Mutating a nanobody against secoisolariciresinol dehydrogenase

Target sequence, possibly just part of the enzyme: MSANSSATPITKILDGKVALITGGASGIGESTTRLFVRHGAKVLIVDVQDDFGHSVCKDIGSDSISYIHCDVTNESNVEKAMDMAISKYGKLDIMFNNTGISSNIGSQI

Starting nanobody: QVQLQESGGGLVQAGGSLRLSCAASGSSFIIDAMGWYRQAPGKQREFVAISLESILATAGSVKGRFTISRDNAKNTVYLQMNSLEPEDTAVYYCNVDLGRFLYWGQGTQVTVSA

Predicted starting complex, target first:
């Protein structure tokens, strides 16, 4: 009987966390997106590269991923992206800013 | 099995710095997923920082002040806390994700006085 794990829930390190990842459609941002989802996060990809963003969402293929076009220098775009994270996932815990510092972006600024 | 030992907490004045460390022992493998959470009295435990493989991230509320780093050879994760504020007062917990279970340390108290 391999079907019953109801007595011991498996909790991942980012389970229940909601992340907004800027530049999340390609490069380091995309890698971070996939890693966060694998570890239990729900991720909103924020980028201007719509084809890449939609492709990542399609490839992951789950309710844990969404994309919105957002130019992070445009205040209205940022507000709309944050509103979407709240409306779709109920909160926002992590903002991962992938904006031109080499590896370890999000740890040193 | 896996044991987590946090250290580096204590009492510090506002504006000061502390460095927390969390060593994971009892694992023969490099642990890819290690993080920091904190809990203030009467509040829920909240996310502070995460190290996932080569990716490091912090909660928005501490971005720019706290930095997470790791030493894979020692299965140790660090939290450098700068520009501490009284609102950072909490018990800080390390955790690791080994796939099937999430392991928590016992916590280390950080107290920031005005």
């Amino acid at each position: 009987m391999s079907a019953n794990s109801s007595a011991t829930p498996i909790t991942k390190i980012l389970d229940g966390k909601v992340a907004l990842i800027t530049g999340g459609a390609s490069g380091i941002g995309e890698s971070t997106t996939r890693l966060f989802v694998r570890h239990g996060a729900k991720v909103l990809i924020v980028d201007v590269q719509d084809d890449f963003g939609h492709s990542v969402c399609k490839d992951i293929g789950s309710d844990s991923i969404s994309y919105i076009h957002c130019d992070v220098t445009n205040e209205s775009n940022v507000e709309k992206a944050m509103d979407m994270a709240i409306s779709k996932y109920g909160k926002l815990d992590i903002m991962f800013n992938n904006t031109g510092i080499s590896s370890n972006i999000g740890s040193q600024i | 099995q896996v044991q987590l030992q946090e250290s580096g907490g204590g009492l510090v004045q506002a504006g000061g710095s502390l460095r927390l460390s969390c060593a994971a022992s009892g694992s023969s493998f490099i642990i890819d997923a290690m993080g920091w959470y904190r809990q203030a009295p009467g509040k829920q435990r909240e996310f502070v920082a995460i190290s996932l493989e080569s990716i490091l991230a912090t909660a928005g509320s501490v971005k720019g002040r706290f930095t997470i780093s790791r030493d894979n050879a020692k299965n140790t994760v660090y939290l450098q806390m700068n520009s501490l504020e009284p609102e950072d007062t909490a018990v800080y917990y390390c955790n690791v994700d080994l796939g099937r279970f999430l392991y928590w340390g016992q916590g280390t108290q950080v107290t920031v006085s005005a």

The site combines a target loop (Lys12, Ile13, Leu14), a helix face (Leu35, Phe36, His39) and strand residues (Lys17, Ile94, Phe96). The nanobody's CDR2 covers the helix, and all three CDRs meet target Ile13. Numbering is sequential along each chain, and mutations always refer to the nanobody. All structures and outcomes here are computed predictions, with no assay behind them.

1. Ala59Phe + Asp97Glu + Leu102Asn. Ala59 grazes target Asp93, Asp97 packs on target Lys12 and Ile13 and hydrogen-bonds to the Ile13 backbone, and Leu102 also contacts Ile13. Predicted affinity falls relative to the start, and no reliable binding pose emerges. Putting polar Asn beside a hydrophobic side chain may hurt, but any of the mutations could be responsible.

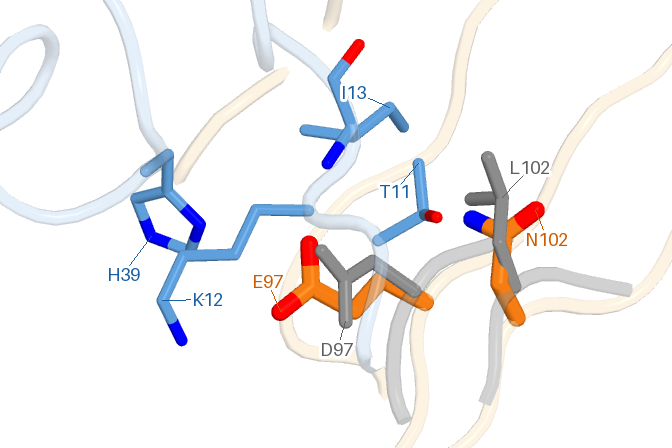
Leu102Asn and Asp97Glu laid onto the earlier pose near target Lys12 and Ile13, with old side chains gray, new ones orange and target residues blue. Only one of the repeated predictions is pictured each time, with dashes for its possible hydrogen bonds; the text follows the consensus of the predictions, so the two can differ.

2. Leu98Asp + Arg100Tyr. In CDR3, Leu98 has no lasting target contact and Arg100 only brushes target Ile10. Predicted affinity rises, making this the current lead. Asp98 and Tyr100 touch no more than their predecessors, so contacts don't explain the gain.

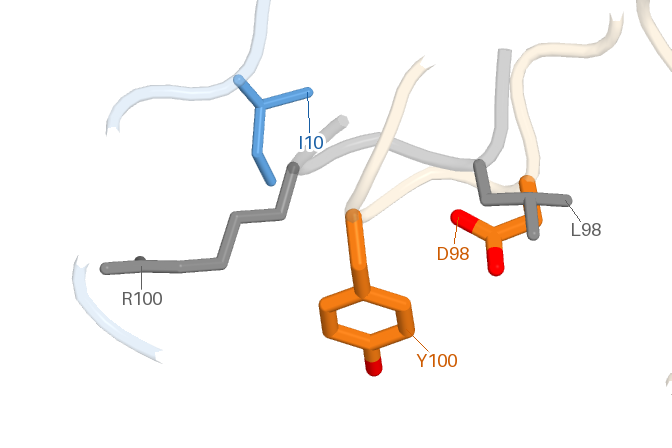
Arg100Tyr and Leu98Asp with target Ile10, the old binder laid onto the new pose.

3. Asp97Ala. The aspartate packs against target Ile13 and hydrogen-bonds to its backbone. With alanine, predicted affinity falls. The methyl group cannot make that bond and hardly reaches Ile13, which may contribute to the loss in this version of CDR3.

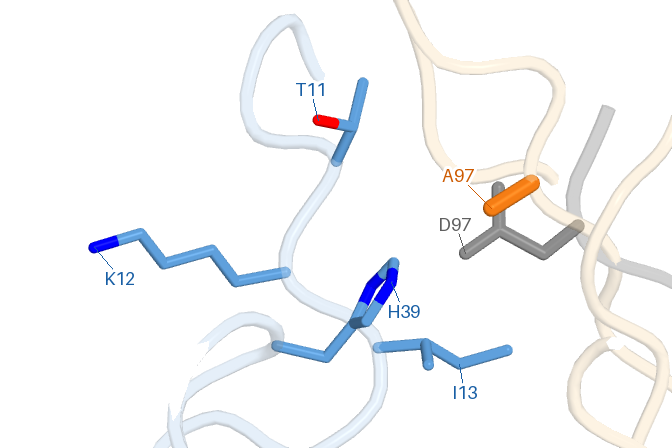
Asp97Ala beside target Thr11, Lys12, Ile13 and His39.

4. Leu56Arg + Ala57Leu + Leu102Thr. Leu56 skims target Phe96, Ala57 skims target Phe36, Ile94 and Phe96, and Leu102 packs on target Thr11 and Ile13. The combination lowers predicted affinity, and the pose shifts. Arg56 makes only glancing contacts, Leu57 packs on target Phe36 and Ile94, and Thr102 moves to target Ile10. Nanobody Asp32 gains a salt bridge to target Arg38, but framework Tyr37 and Phe47 lose packing on target Lys17 and Ile94, respectively. The new contacts apparently don't repay the losses.

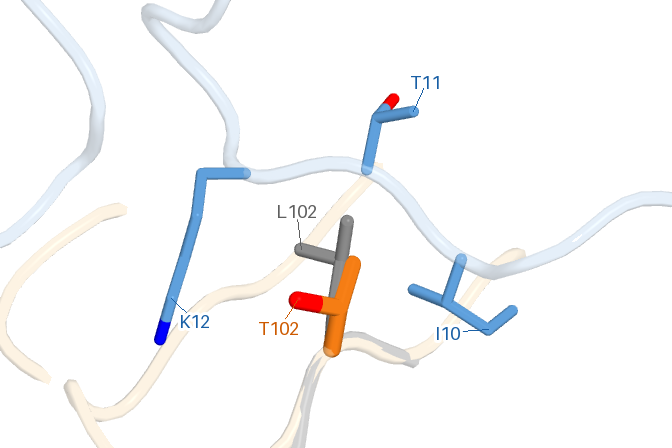
Leu102Thr near target Ile10, Thr11 and Lys12, the old binder laid onto the new pose.

5. Leu52Ile + Gly99Phe + Tyr100Trp. Leu52 rests on target Leu35, Phe36 and His39, Gly99 has no steady partner, and Tyr100 grazes target Ile10. Predicted affinity falls, and the complex cannot be modelled confidently. A beta-branched residue may fit the helix poorly, or the aromatics may distort CDR3.

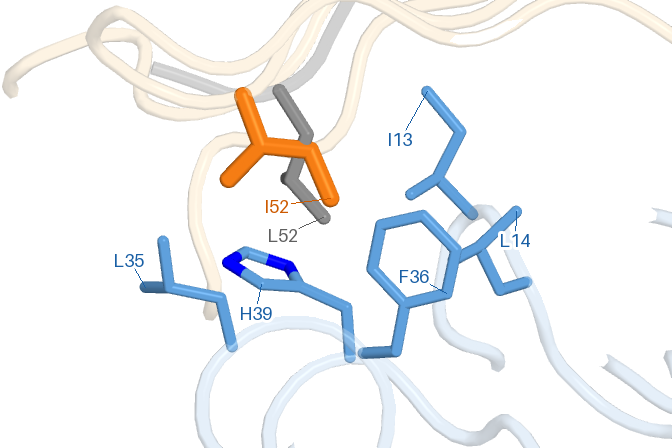
Leu52Ile near target Leu35, Phe36 and His39.

6. Ile55Leu + Tyr100Lys. Ile55 sits against target Leu35, Phe36 and Phe96, while Tyr100 lightly touches target Ile10. Here predicted affinity falls. Leu55 keeps the same partners and Lys100 just brushes target Pro9 and Ile10, leaving no clear cause.

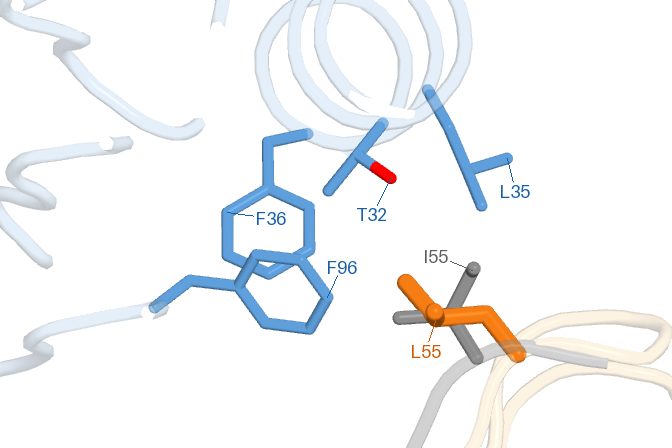
Ile55Leu among target Thr32, Leu35, Phe36 and Phe96.

7. Ile55Val + Asp97Lys. Ile55 occupies that same hydrophobic patch, and Asp97 hydrogen-bonds to the target Ile13 backbone. Predicted affinity is about unchanged, so the current lead stays. Val55 keeps the patch and adds target Thr32, while Lys97 only skims target Thr11 and Ile13. Valine seems large enough here, although the two effects could offset each other.

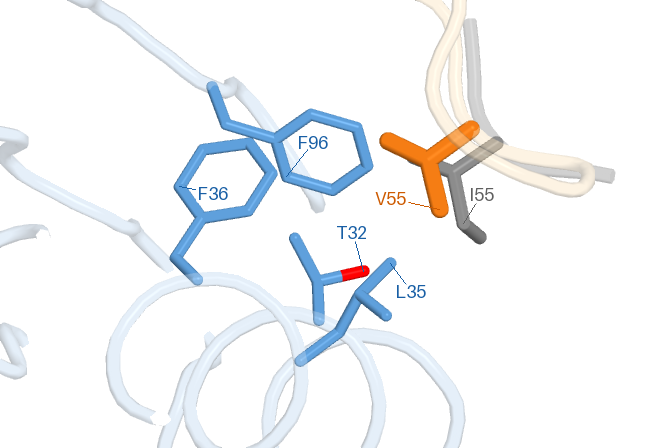
Ile55Val against target Thr32, Leu35, Phe36 and Phe96.

8. Ala57Val. This CDR2 alanine lies just within reach of target Phe36, Ile94 and Phe96. Predicted affinity falls, even though valine packs more fully on Phe36 and Ile94. The space may be too shallow to take a larger side chain comfortably.

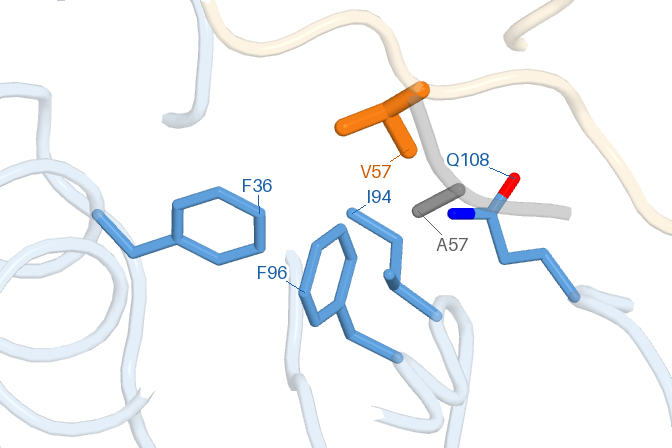
Ala57Val near target Phe36, Ile94 and Phe96.

9. Asp97Lys. The aspartate, with its packing and backbone hydrogen bond at target Ile13, is now replaced alone. Predicted affinity holds about level, and the mutation is not kept. Lysine packs on Ile13 without the bond, and nanobody Thr58 gains a backbone hydrogen bond to target Met95. A negative charge at 97 therefore looks dispensable.

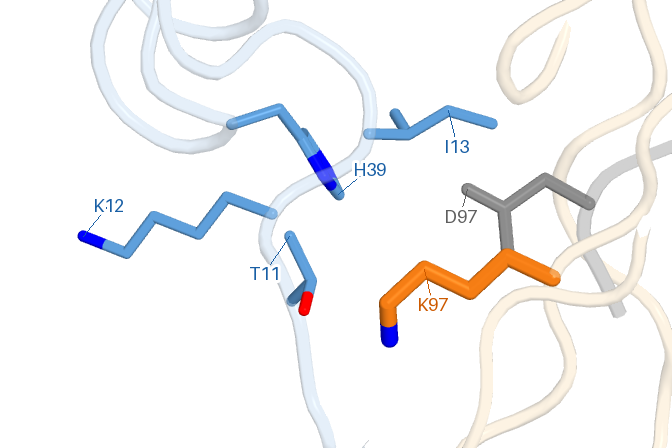
Asp97Lys beside target Thr11, Lys12, Ile13 and His39.

10. Leu52Phe + Leu56Tyr. Leu52 contacts target Leu35, Phe36 and His39, and Leu56 grazes target Phe96. Predicted affinity falls and the nanobody shifts. Phe52 retains its partners and Tyr56 adds little, but nanobody Glu53 loses target Leu35 and Ile55 loses target Phe36. The added bulk may push CDR2 off the helix.

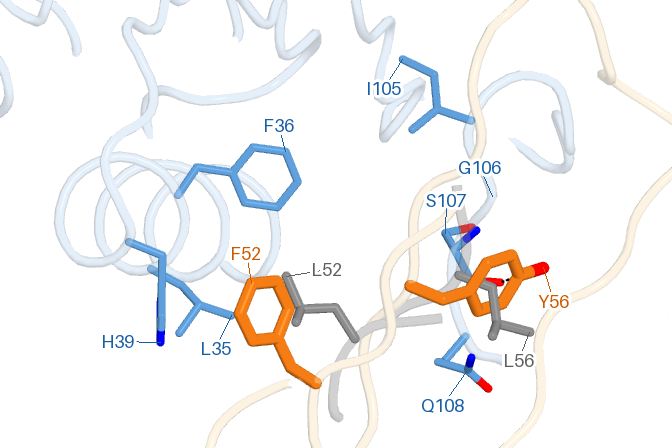
Leu52Phe and Leu56Tyr with target Leu35, Phe36, His39 and Ile105 through Gln108.

11. Tyr100Gly. The tyrosine makes only slight contact with target Ile10. Removing the side chain raises predicted affinity, and this becomes the current lead. Gly100 still grazes Ile10, and nanobody Asp97 loses its hydrogen bond to target Ile13. Contacts don't account for the gain, but glycine may let CDR3 adopt a more comfortable backbone shape.

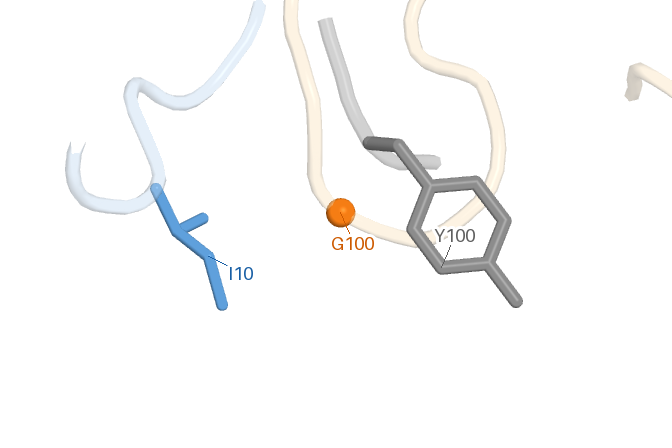
Tyr100Gly next to target Ile10.

12. Ala57Tyr. Alanine again starts in light contact with target Phe36, Ile94 and Phe96. Predicted affinity falls. Tyrosine packs on target Ile94, Met95 and Phe96 and hydrogen-bonds to the Met95 backbone. As with valine, the cost of accommodating it probably outweighs the extra contact.

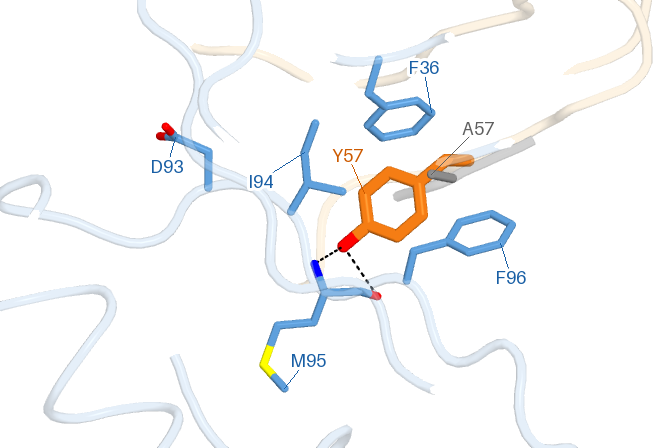
Ala57Tyr near target Phe36, Ile94, Met95 and Phe96.

13. Ala33Ile. This CDR1 alanine packs directly on target Ile13. Predicted affinity falls sharply. Isoleucine touches the same residue and gains no other partner, which suggests crowding where the CDRs converge.

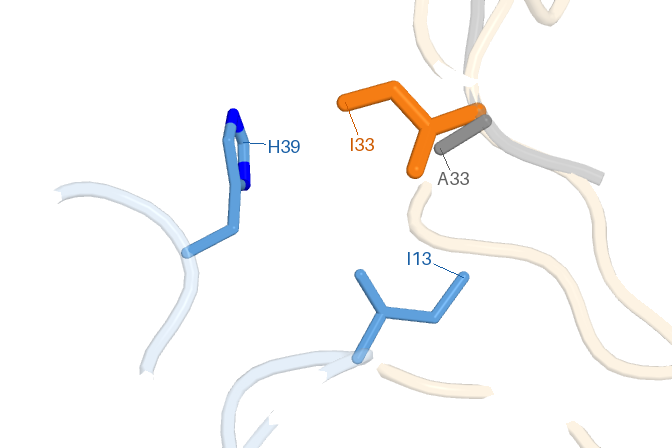
Ala33Ile beside target Ile13 and His39.

14. Ala33Gly + Ile55Val. Ala33 contacts target Ile13, and Ile55 contacts target Leu35, Phe36 and Phe96. There is little change in predicted affinity, and neither mutation is kept. Gly33 hardly touches Ile13, while Val55 keeps its partners and adds target Thr32. Both positions appear to tolerate a smaller residue.

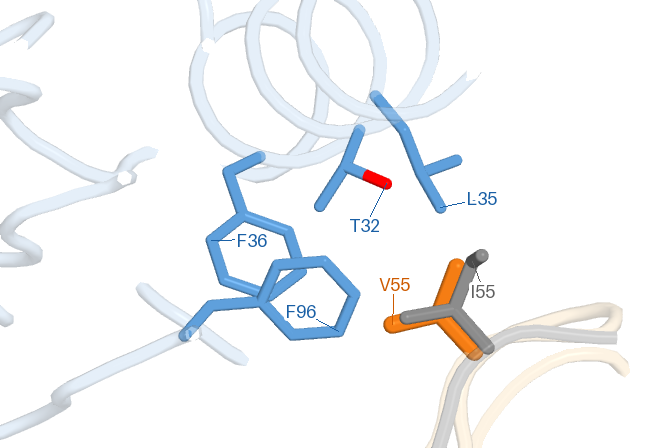
Ile55Val with target Thr32, Leu35, Phe36 and Phe96.

15. Ile55Val + Thr58Tyr + Asp97Ala. Ile55 lies on the hydrophobic patch, Thr58 has no consistent contact, and Asp97 now simply packs on target Ile13. Predicted affinity rises, and all three mutations enter the current lead. Val55 and Ala97 keep their partners, and Tyr58 makes a backbone-to-backbone hydrogen bond with target Met95. Nanobody Ala57 settles onto target Phe36, while Tyr37 loses its hydrogen bond to the target Ile13 backbone. Pairing with the strand may help, though no single mutation can take the credit. Unlike in trial 3, Asp97 has no hydrogen bond left to lose, which may make alanine acceptable.

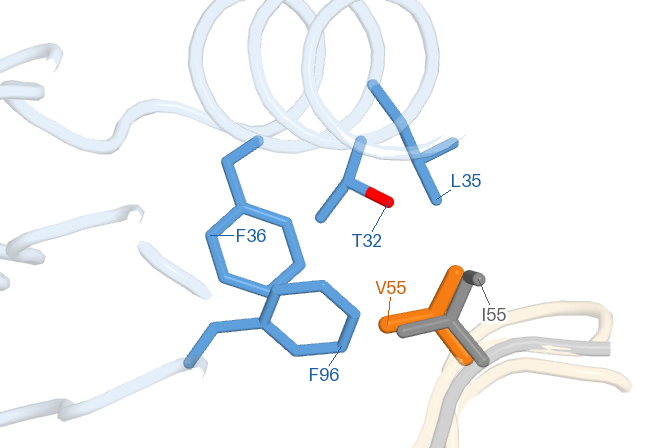
Ile55Val facing target Thr32, Leu35, Phe36 and Phe96.

16. Ile50Lys + Tyr58Phe. Ile50 packs on target Ile13 and Leu14, and Tyr58 pairs with target Met95 through its backbone. Predicted affinity falls steeply, with no dependable pose. Burying a charge against hydrophobic residues is the likelier cause, since phenylalanine could still make the backbone bond, but neither mutation is tested alone.

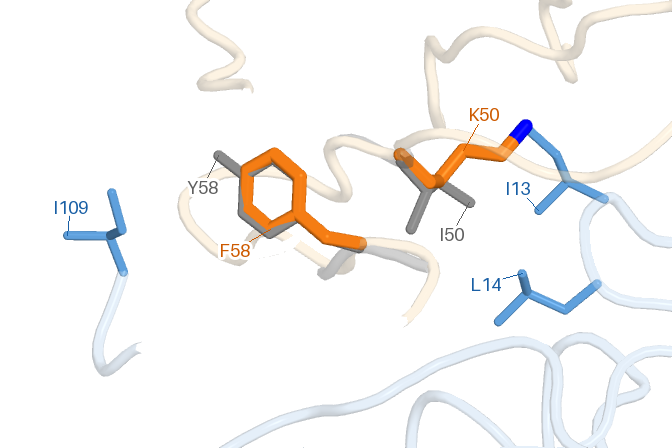
Ile50Lys and Tyr58Phe laid onto the earlier pose, with target Ile13, Leu14 and Ile109.

17. Val96Leu. This CDR3 valine only brushes target Ile13. Leucine lowers predicted affinity while making the same marginal contact. The interface offers no explanation, so the cause may lie in the nanobody's own packing.

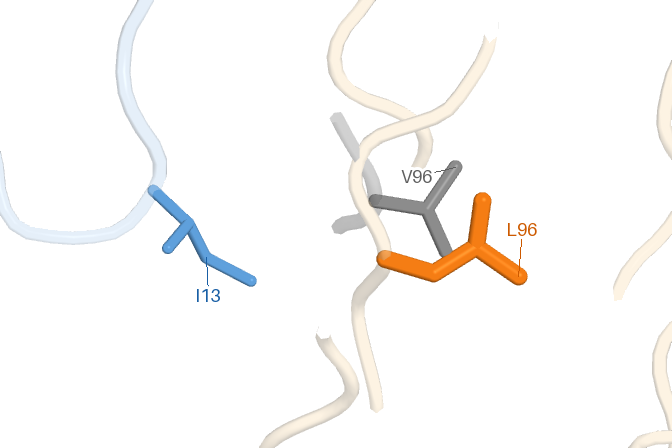
Val96Leu near target Ile13.

18. Met34Ile + Gly100Tyr. Met34 grazes target Ile13, and Gly100 grazes target Ile10 and Thr11. The result is a large fall in predicted affinity. Ile34 remains peripheral, Tyr100 packs on target Ile10 and bonds to it backbone to backbone, and nanobody Phe101 gains target Thr8. These added contacts don't explain a loss. Trial 11 favors glycine at 100, and replacing Met34, which usually points into a nanobody's core, may cost more.

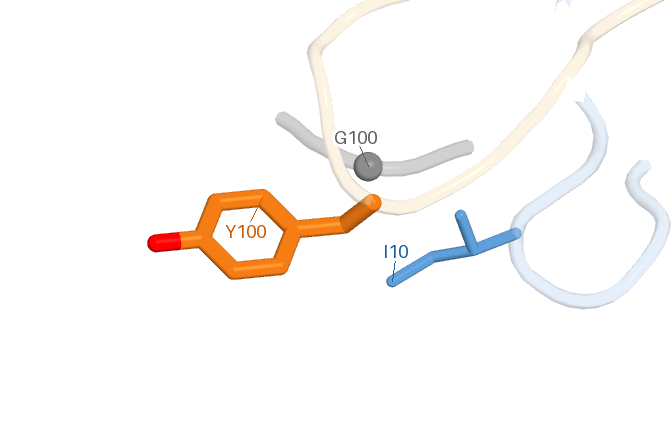
Gly100Tyr against target Ile10.

19. Ala33Gly + Tyr103Ile. Ala33 packs on target Ile13, and Tyr103 on target Ala7. Predicted affinity rises, and both mutations are kept. Gly33 only skims Ile13, and Ile103 has no stable contact. Nanobody Leu52 gains target Leu14 and Phe101 gains target Thr8, while nanobody Asn95 loses target Ile13. The smaller residues may let their neighbors settle better, but their contributions cannot be separated.

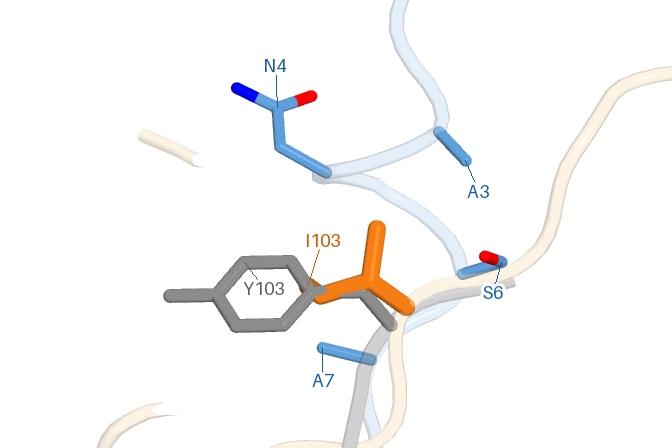
Ala33Gly's companion mutation, Tyr103Ile, near target Ala3, Asn4, Ser6 and Ala7.

The best design comes from trial 19 and carries Ala33Gly + Ile55Val + Thr58Tyr + Asp97Ala + Leu98Asp + Arg100Gly + Tyr103Ile. Its interface is confidently modelled, and its predicted affinity is far above the start.

Final nanobody: QVQLQESGGGLVQAGGSLRLSCAASGSSFIIDGMGWYRQAPGKQREFVAISLESVLAYAGSVKGRFTISRDNAKNTVYLQMNSLEPEDTAVYYCNVADGGFLIWGQGTQVTVSA

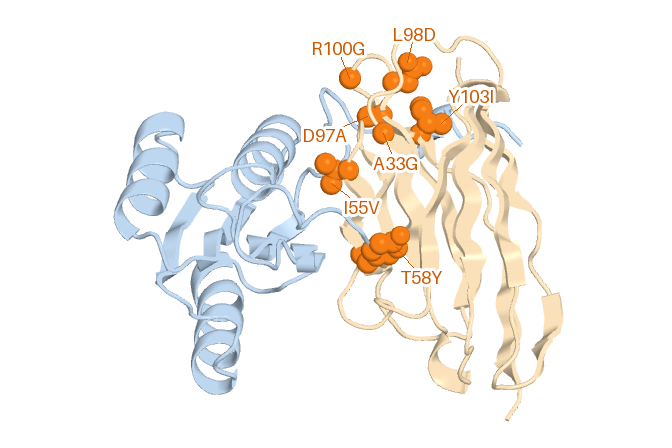
The final complex, with the target pale blue, the binder pale orange and side chains that differ from the start as orange spheres.

For this target, the predictions favor medium-sized aliphatic side chains on the hydrophobic surface. Nanobody Ile50, Leu52 and Leu102 surround target Ile13, and Leu52 and Val55 cover target Leu35 and Phe36, with Val55 also reaching Phe96. Framework Tyr37 and Phe47 rest on target Lys17, and Phe47 on Ile94 as well. Backbone hydrogen bonds join nanobody Tyr58 to target Met95 and nanobody Gly100 to target Thr11.

Small residues are favored nearby: glycine or alanine at nanobody position 33, alanine at 57 and glycine at 100, while 97 needs no charge in the final setting. The predictions argue against bulk at 33 or 57 and leucine at 96. Less certainly, since they come in combinations, they disfavor a charge at 50, polar residues at 102 and aromatics at 52 and 56. Extra contact alone is a poor guide here, as several variants touch more of the target yet are predicted to bind less well.